A binder for this acylphosphatase from Desulfovibrionaceae has to recognize a surface built mainly of β-strands and flanking loops, where small aliphatic and hydroxyl-bearing side chains lie among aromatic rings and charges of both signs. The chemical problem is to cover the nonpolar groups without stripping water from polar groups that then find no partner. The binder here is an 87-residue miniprotein with two helices and two strands. All structures and effects on binding are computed, and none has been tested by experiment.

The target sequence is: MLSYTCVVEGKVTGGNFQSWVQSTAQLLGLKGWVRNVADRKAEILLQGDAAKFTAFREHLLAEAPIVDRGEITCNTIEYDKVFDVFEIRG

The starting binder is: MSARARRLLRRAQRKFRRFLRLRRRNGNPVPGAKLHVIMDDDNPIYSYPQEGLQGLTAEEEEALREFQRDFEEFKREYRRERAAAAQ

Each variant is made from the incumbent, the best design so far, which at the outset is the starting binder.

His36Trp enlarges a residue on the binder's first strand that rests against target Val7 and Thr73. The modeled interface is plausibly less stable, and histidine stays. The variant has no reliable placement on the target, so it is only an inference that the indole is too bulky here.

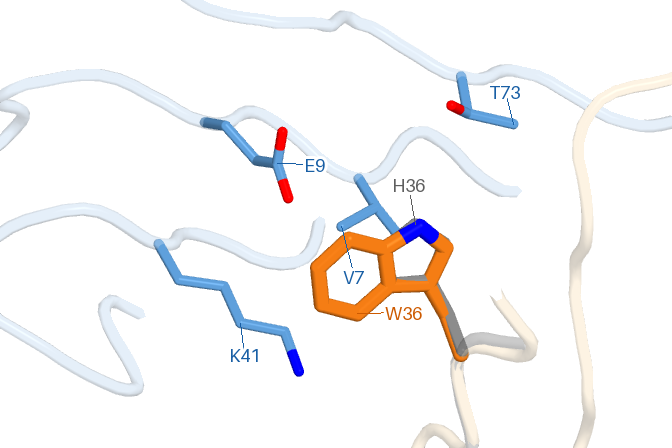
His36Trp, with the old side chain in gray, the new one in orange, and target Val7, Glu9, Lys41 and Thr73 in blue. The close-ups each come from a single predicted structure, whose polar contacts are dashed; the text follows the consensus of the predictions, so the two can differ.

Asn43Asp puts a charge on a second-strand residue that lies against target Tyr79 and hydrogen-bonds to Asp80. In simulations, the variant is predicted to bind about as favorably as the incumbent, which stands. The aspartate hydrogen-bonds to target Tyr79 and pairs with Lys81, but also sits near the negative Asp80. Attraction and repulsion may roughly cancel.

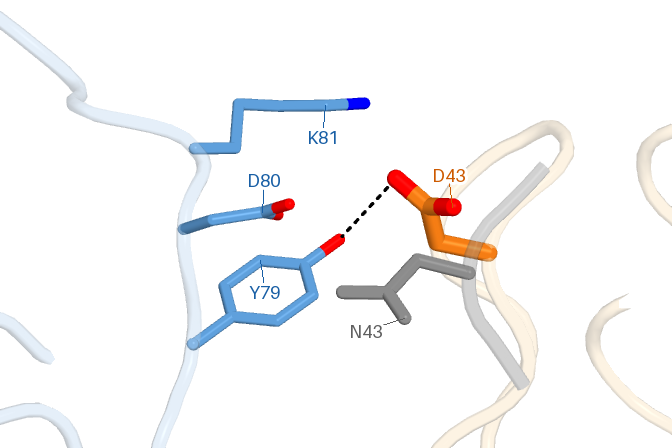
Asn43Asp with target Tyr79, Asp80 and Lys81.

Asp41Phe replaces a binder loop carboxylate that forms a salt bridge with target Lys81. Grafting it onto the incumbent is predicted to loosen the grip, and it is set aside. No dependable complex emerges; a phenyl ring probably suits these charged surroundings poorly.

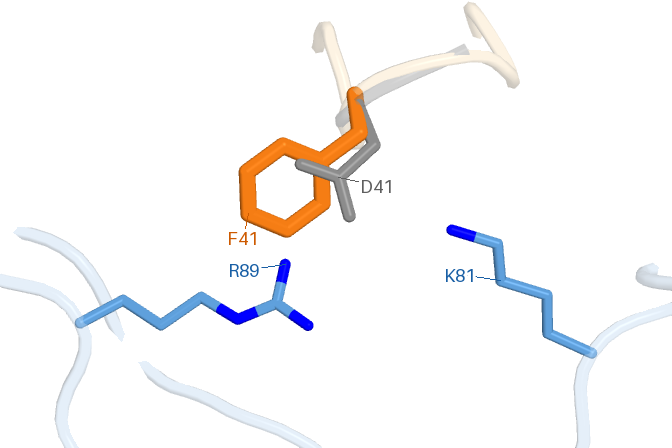
Asp41Phe with target Lys81 and Arg89.

Lys34Met, Ile38Tyr and Asp41Arg come together. Binder Lys34 and Asp41 pair with target Glu9 and Lys81, respectively, while binder Ile38 nestles among target Thr5, Val7, Trp33 and Glu43. Following these replacements, the binder is expected to bind more weakly, and none is kept. Its position becomes uncertain. Lost ion pairs, a reversed charge and crowding by tyrosine could each contribute.

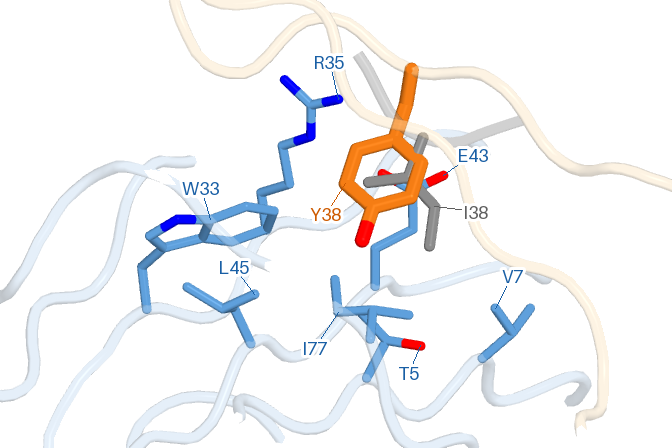
Ile38Tyr with target Thr5, Val7, Trp33, Arg35, Glu43, Leu45 and Ile77.

Asp40Trp alters a first-strand residue that contacts and hydrogen-bonds to target Trp33 and Tyr79 and forms a salt bridge with Arg89. Against the incumbent, the variant is the weaker predicted binder and is dropped. Its contacts cannot be read with confidence, but an indole can reproduce neither the charge nor the acceptor oxygens of aspartate.

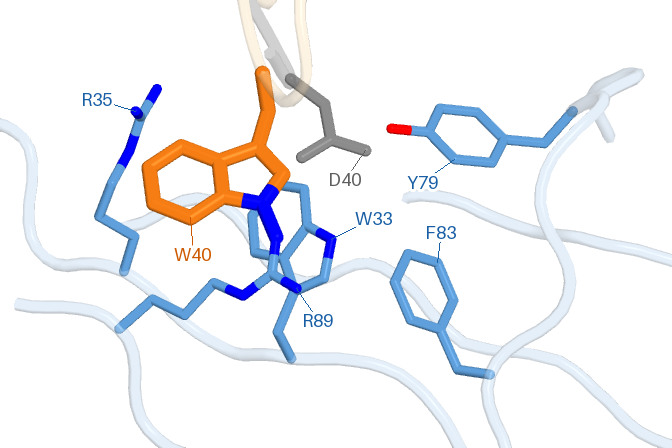
Asp40Trp with target Trp33, Arg35, Tyr79, Phe83 and Arg89.

Tyr48Glu changes a binder loop residue whose backbone hydrogen-bonds to target Asn75. The computed interface is plausibly less stable, so tyrosine remains. No well-defined binding geometry results. Glutamate has the same backbone groups, so the old contact does not by itself explain the loss.

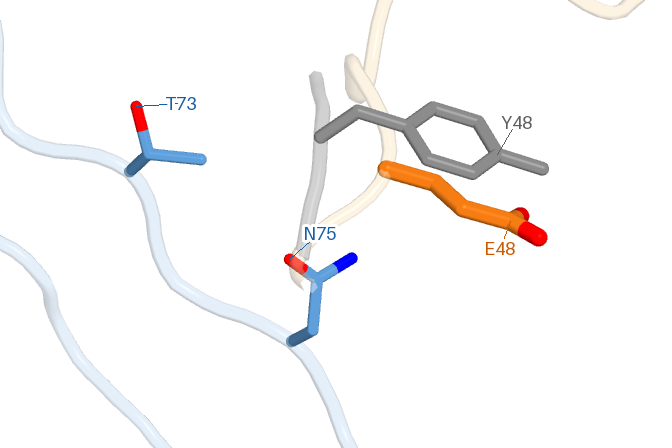
Tyr48Glu, with the variant laid onto the earlier design's pose, beside target Thr73 and Asn75.

Asp40Met offers a flexible thioether in place of the carboxylate that engages target Trp33, Tyr79 and Arg89. The variant is predicted to bind less favorably than the incumbent and is discarded. It too lacks a trustworthy placement. Since methionine is slimmer than tryptophan, lost polar bonding is a likelier common cause than bulk alone.

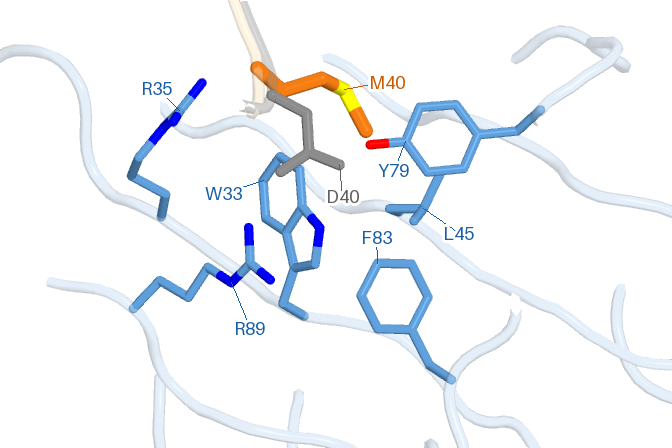
Asp40Met with target Trp33, Arg35, Leu45, Tyr79, Phe83 and Arg89.

Gln50Arg lengthens and charges a binder loop residue that only grazes target Asn75. Grafted onto the incumbent, it greatly improves the predicted grip and is carried forward. The arginine merely brushes target Thr76, while binder Asp41, Tyr48 and Pro49 lose their respective contacts with target Lys81, Asn75 and Thr73. These changes do not explain so large a gain, although longer-range attraction to the target's acidic groups is a possibility.

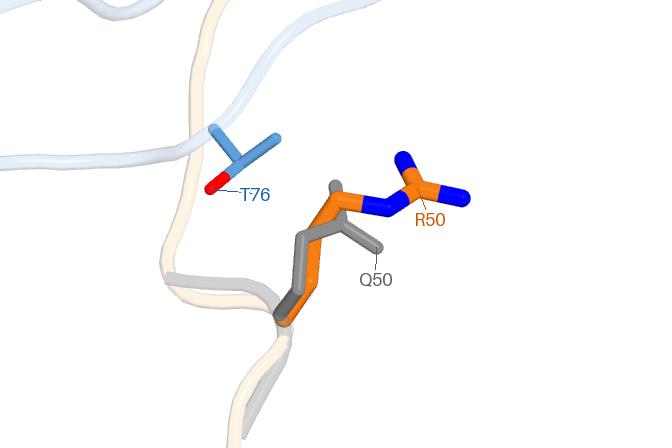
Gln50Arg, with the old binder laid onto the new pose, beside target Thr76.

Lys34Tyr replaces a binder loop lysine that now pairs with both Glu9 and Glu71 of the target. Following the replacement, predicted binding is far weaker, and lysine is retained. The complex is no longer well determined, probably because a neutral phenol cannot balance the neighboring carboxylates. The earlier variant containing Lys34Met fits this reading.

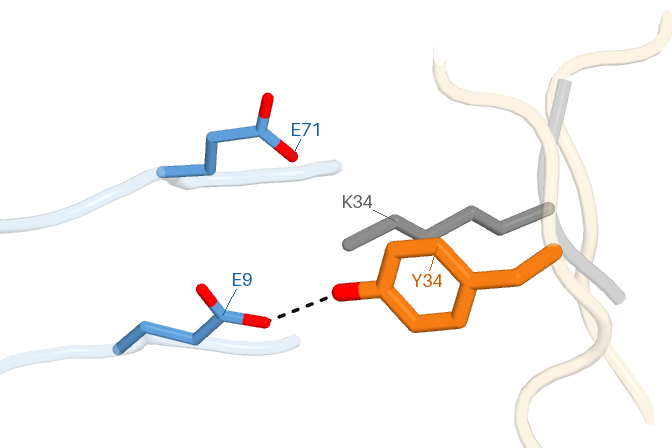
Lys34Tyr with target Glu9 and Glu71.

Gln13Glu adds a negative charge to the binder's first helix, at a position with no lasting target contact. Compared with the incumbent, the variant is predicted to bind tighter, and it takes over. Glu13 makes no lasting contact either, but binder Asp40 now touches target Phe83 and binder Pro49 meets target Asn75. The effect is presumably indirect, perhaps through stabilization of an arginine-rich helix.

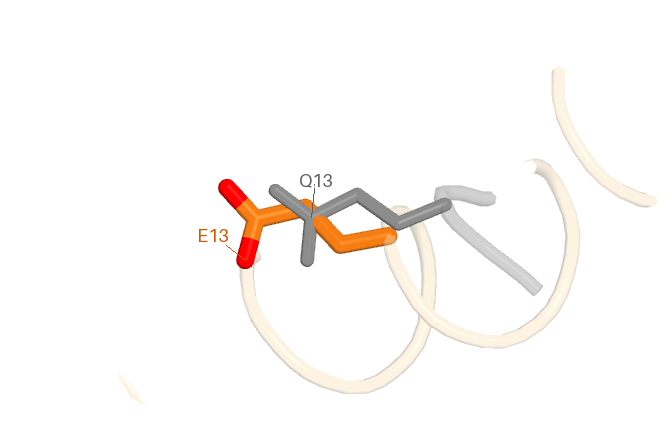
Gln13Glu, with no target residue close enough to be drawn.

Ile38Met removes the branching from a side chain seated on target Thr5, Trp33 and Glu43. The modeled interface is plausibly as stable as before, and isoleucine stays. Methionine covers the same residues, which suggests that this patch accepts more than one nonpolar shape.

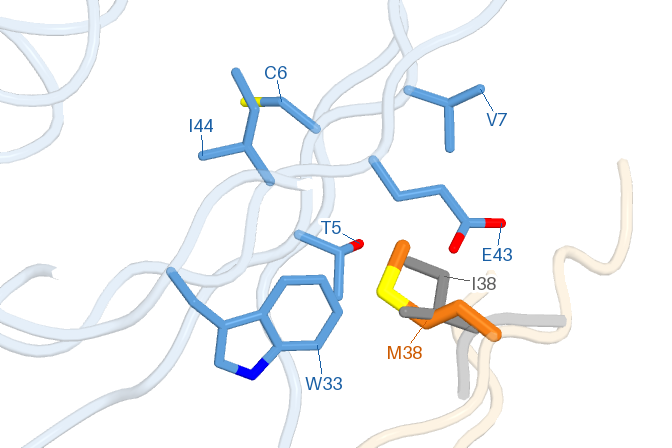
Ile38Met with target Thr5, Cys6, Val7, Trp33, Glu43 and Ile44.

Asp40Phe replaces an aspartate that now lies against target Trp33, Tyr79 and Phe83, hydrogen-bonds to the first two, and pairs with Lys81 and Arg89. In simulations, the variant is predicted to bind far less favorably and is rejected. No credible arrangement is found. Despite its aromatic lining, this part of the target appears to call for a carboxylate, which can satisfy the indole NH, the phenolic hydroxyl and the cations together.

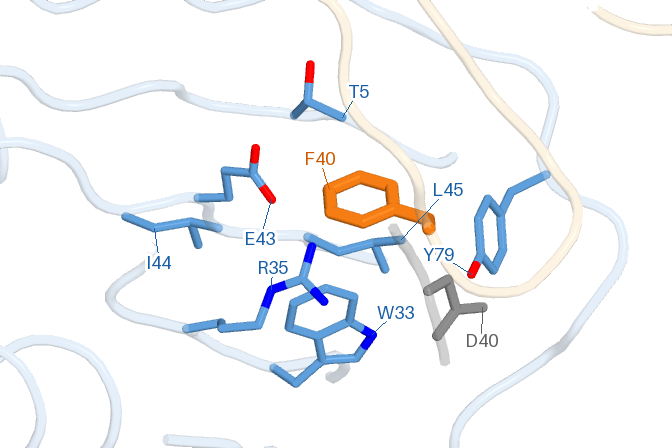
Asp40Phe with target residues including Trp33, Arg35, Glu43 and Tyr79.

Glu62Arg reverses a charge on the binder's second helix, where the glutamate has no persistent target contact. Adding it to the incumbent improves the computed grip, and it is kept. The arginine finds no steady partner on the target and no other contact changes, leaving the gain unexplained.

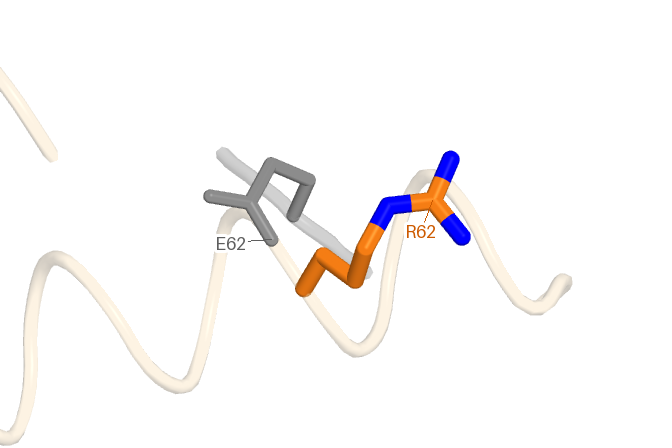
Glu62Arg, with no target residue near enough to be shown.

Glu61Arg makes the same reversal at the adjacent binder position, also without a regular target contact. Following this replacement, the binder is expected to bind more weakly, so Glu61 remains. The arginine gains no partner, and binder Ile38 loses touch with target Val7. The cause is unclear, but added positive charge is evidently no general recipe.

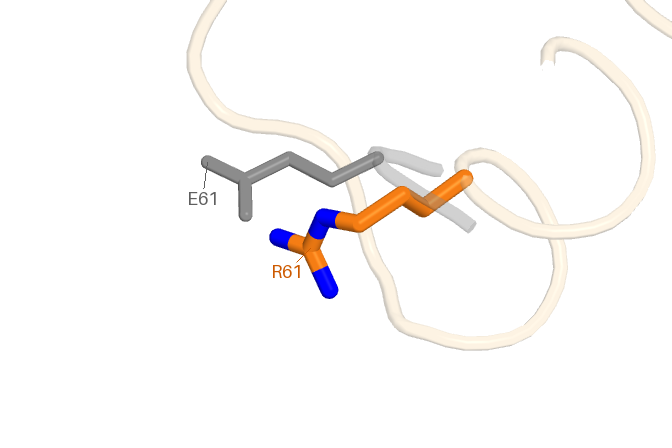
Glu61Arg, with no target residue within drawing distance.

Met39Ile, Tyr46Pro and Gly52Leu are made together. On the binder's strands, Met39 skims target Trp33, Arg35 and Glu43, and Tyr46 lightly touches target Ile77; loop residue Gly52 has no sustained contact. The variant is a tighter predicted binder than the incumbent, and all three replacements are carried forward. The Ile39 backbone hydrogen-bonds to target Glu43, while Pro46 and Leu52 remain as peripheral as their predecessors. Binder Asp41 regains target Lys81, though binder Ile38 and Pro49 leave target Val7 and Asn75. A β-branched isoleucine may steady the strand, but no single replacement can be credited.

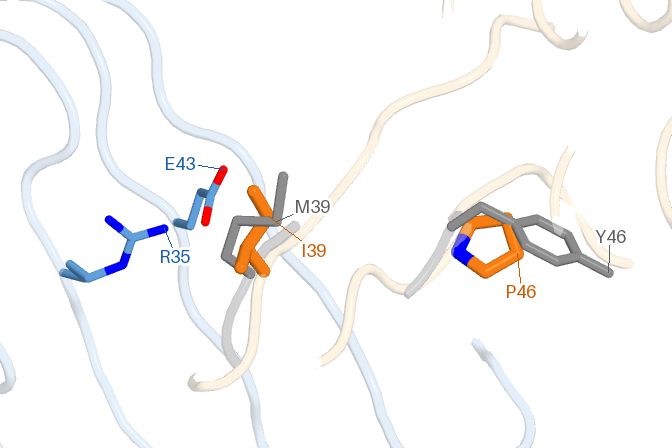
Met39Ile and Tyr46Pro with target Arg35 and Glu43.

Ile38Val trims a carbon from the side chain resting on target Thr5, Trp33 and Glu43. The predicted interface is plausibly as stable as before, and the incumbent stands. Valine reaches the same partners, while binder Ile39 adds a backbone hydrogen bond to target Arg35 and binder Ile45 meets target Ile77. The extra carbon seems dispensable.

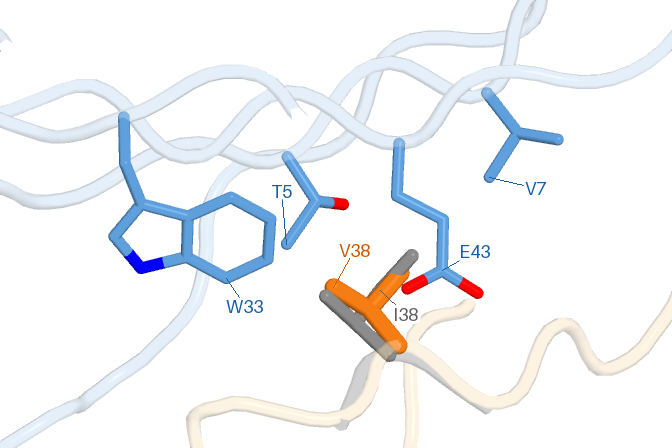
Ile38Val with target Thr5, Val7, Trp33 and Glu43.

His36Ile substitutes an aliphatic group for the imidazole lying on target Val7 and Thr73. The variant is computed to bind less favorably than the incumbent and is not kept. Isoleucine touches both residues, and binder Lys34 and Ile38 even gain contacts, so lost contacts do not account for the result. Considered alongside His36Trp, it may reflect a preference for a compact, polar ring.

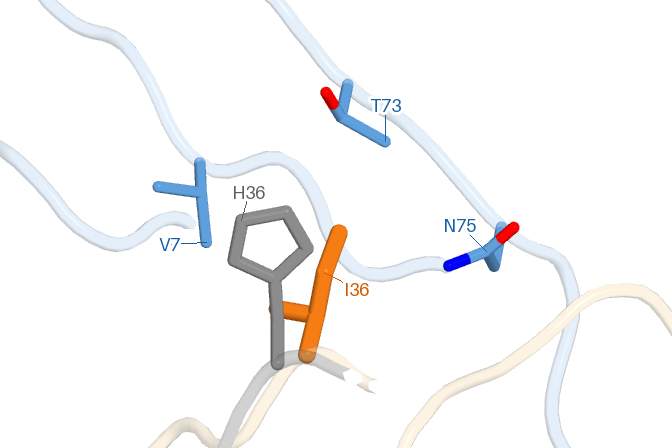
His36Ile with target Val7, Thr73 and Asn75.

The best design overall carries Gln13Glu, Met39Ile, Tyr46Pro, Gln50Arg, Gly52Leu and Glu62Arg. It is predicted to bind far better than the starting binder, with a confidently modeled interface.

Its sequence is: MSARARRLLRRAERKFRRFLRLRRRNGNPVPGAKLHVIIDDDNPIPSYPRELLQGLTAEEERALREFQRDFEEFKREYRRERAAAAQ

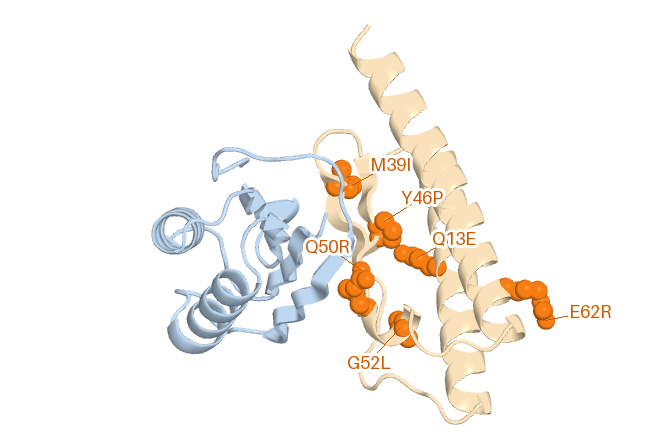
The whole final complex, with the target in pale blue, the binder in pale orange, and side chains that differ from the start as orange spheres.

The predictions favor a binder that matches this surface along its first strand and the adjoining loops. Position 34 needs a cation facing target Glu71 and Glu9, and position 36 does best with histidine over target Val7 and Thr73. Position 38 takes a modest nonpolar side chain, whether isoleucine, valine or methionine, against target Thr5, Trp33 and Glu43, beside a backbone hydrogen bond from position 39. Aspartates at 40 and 41 meet target Lys81 and Arg89, with binder Asp40 also hydrogen-bonding to target Trp33 and Tyr79. Binder Asn43, Ile45 and Ser47 extend the interface along the second strand.

At the edge, the models favor arginine at binder position 50, next to target Thr76, and on the helices they favor Glu13 and Arg62, for reasons the contacts leave open. They disfavor tryptophan or isoleucine at 36, glutamate at 48, arginine at 61 and, above all, trading the paired charges at 34, 40 and 41 for aromatic or nonpolar side chains, even where the target's own rings seem to invite them.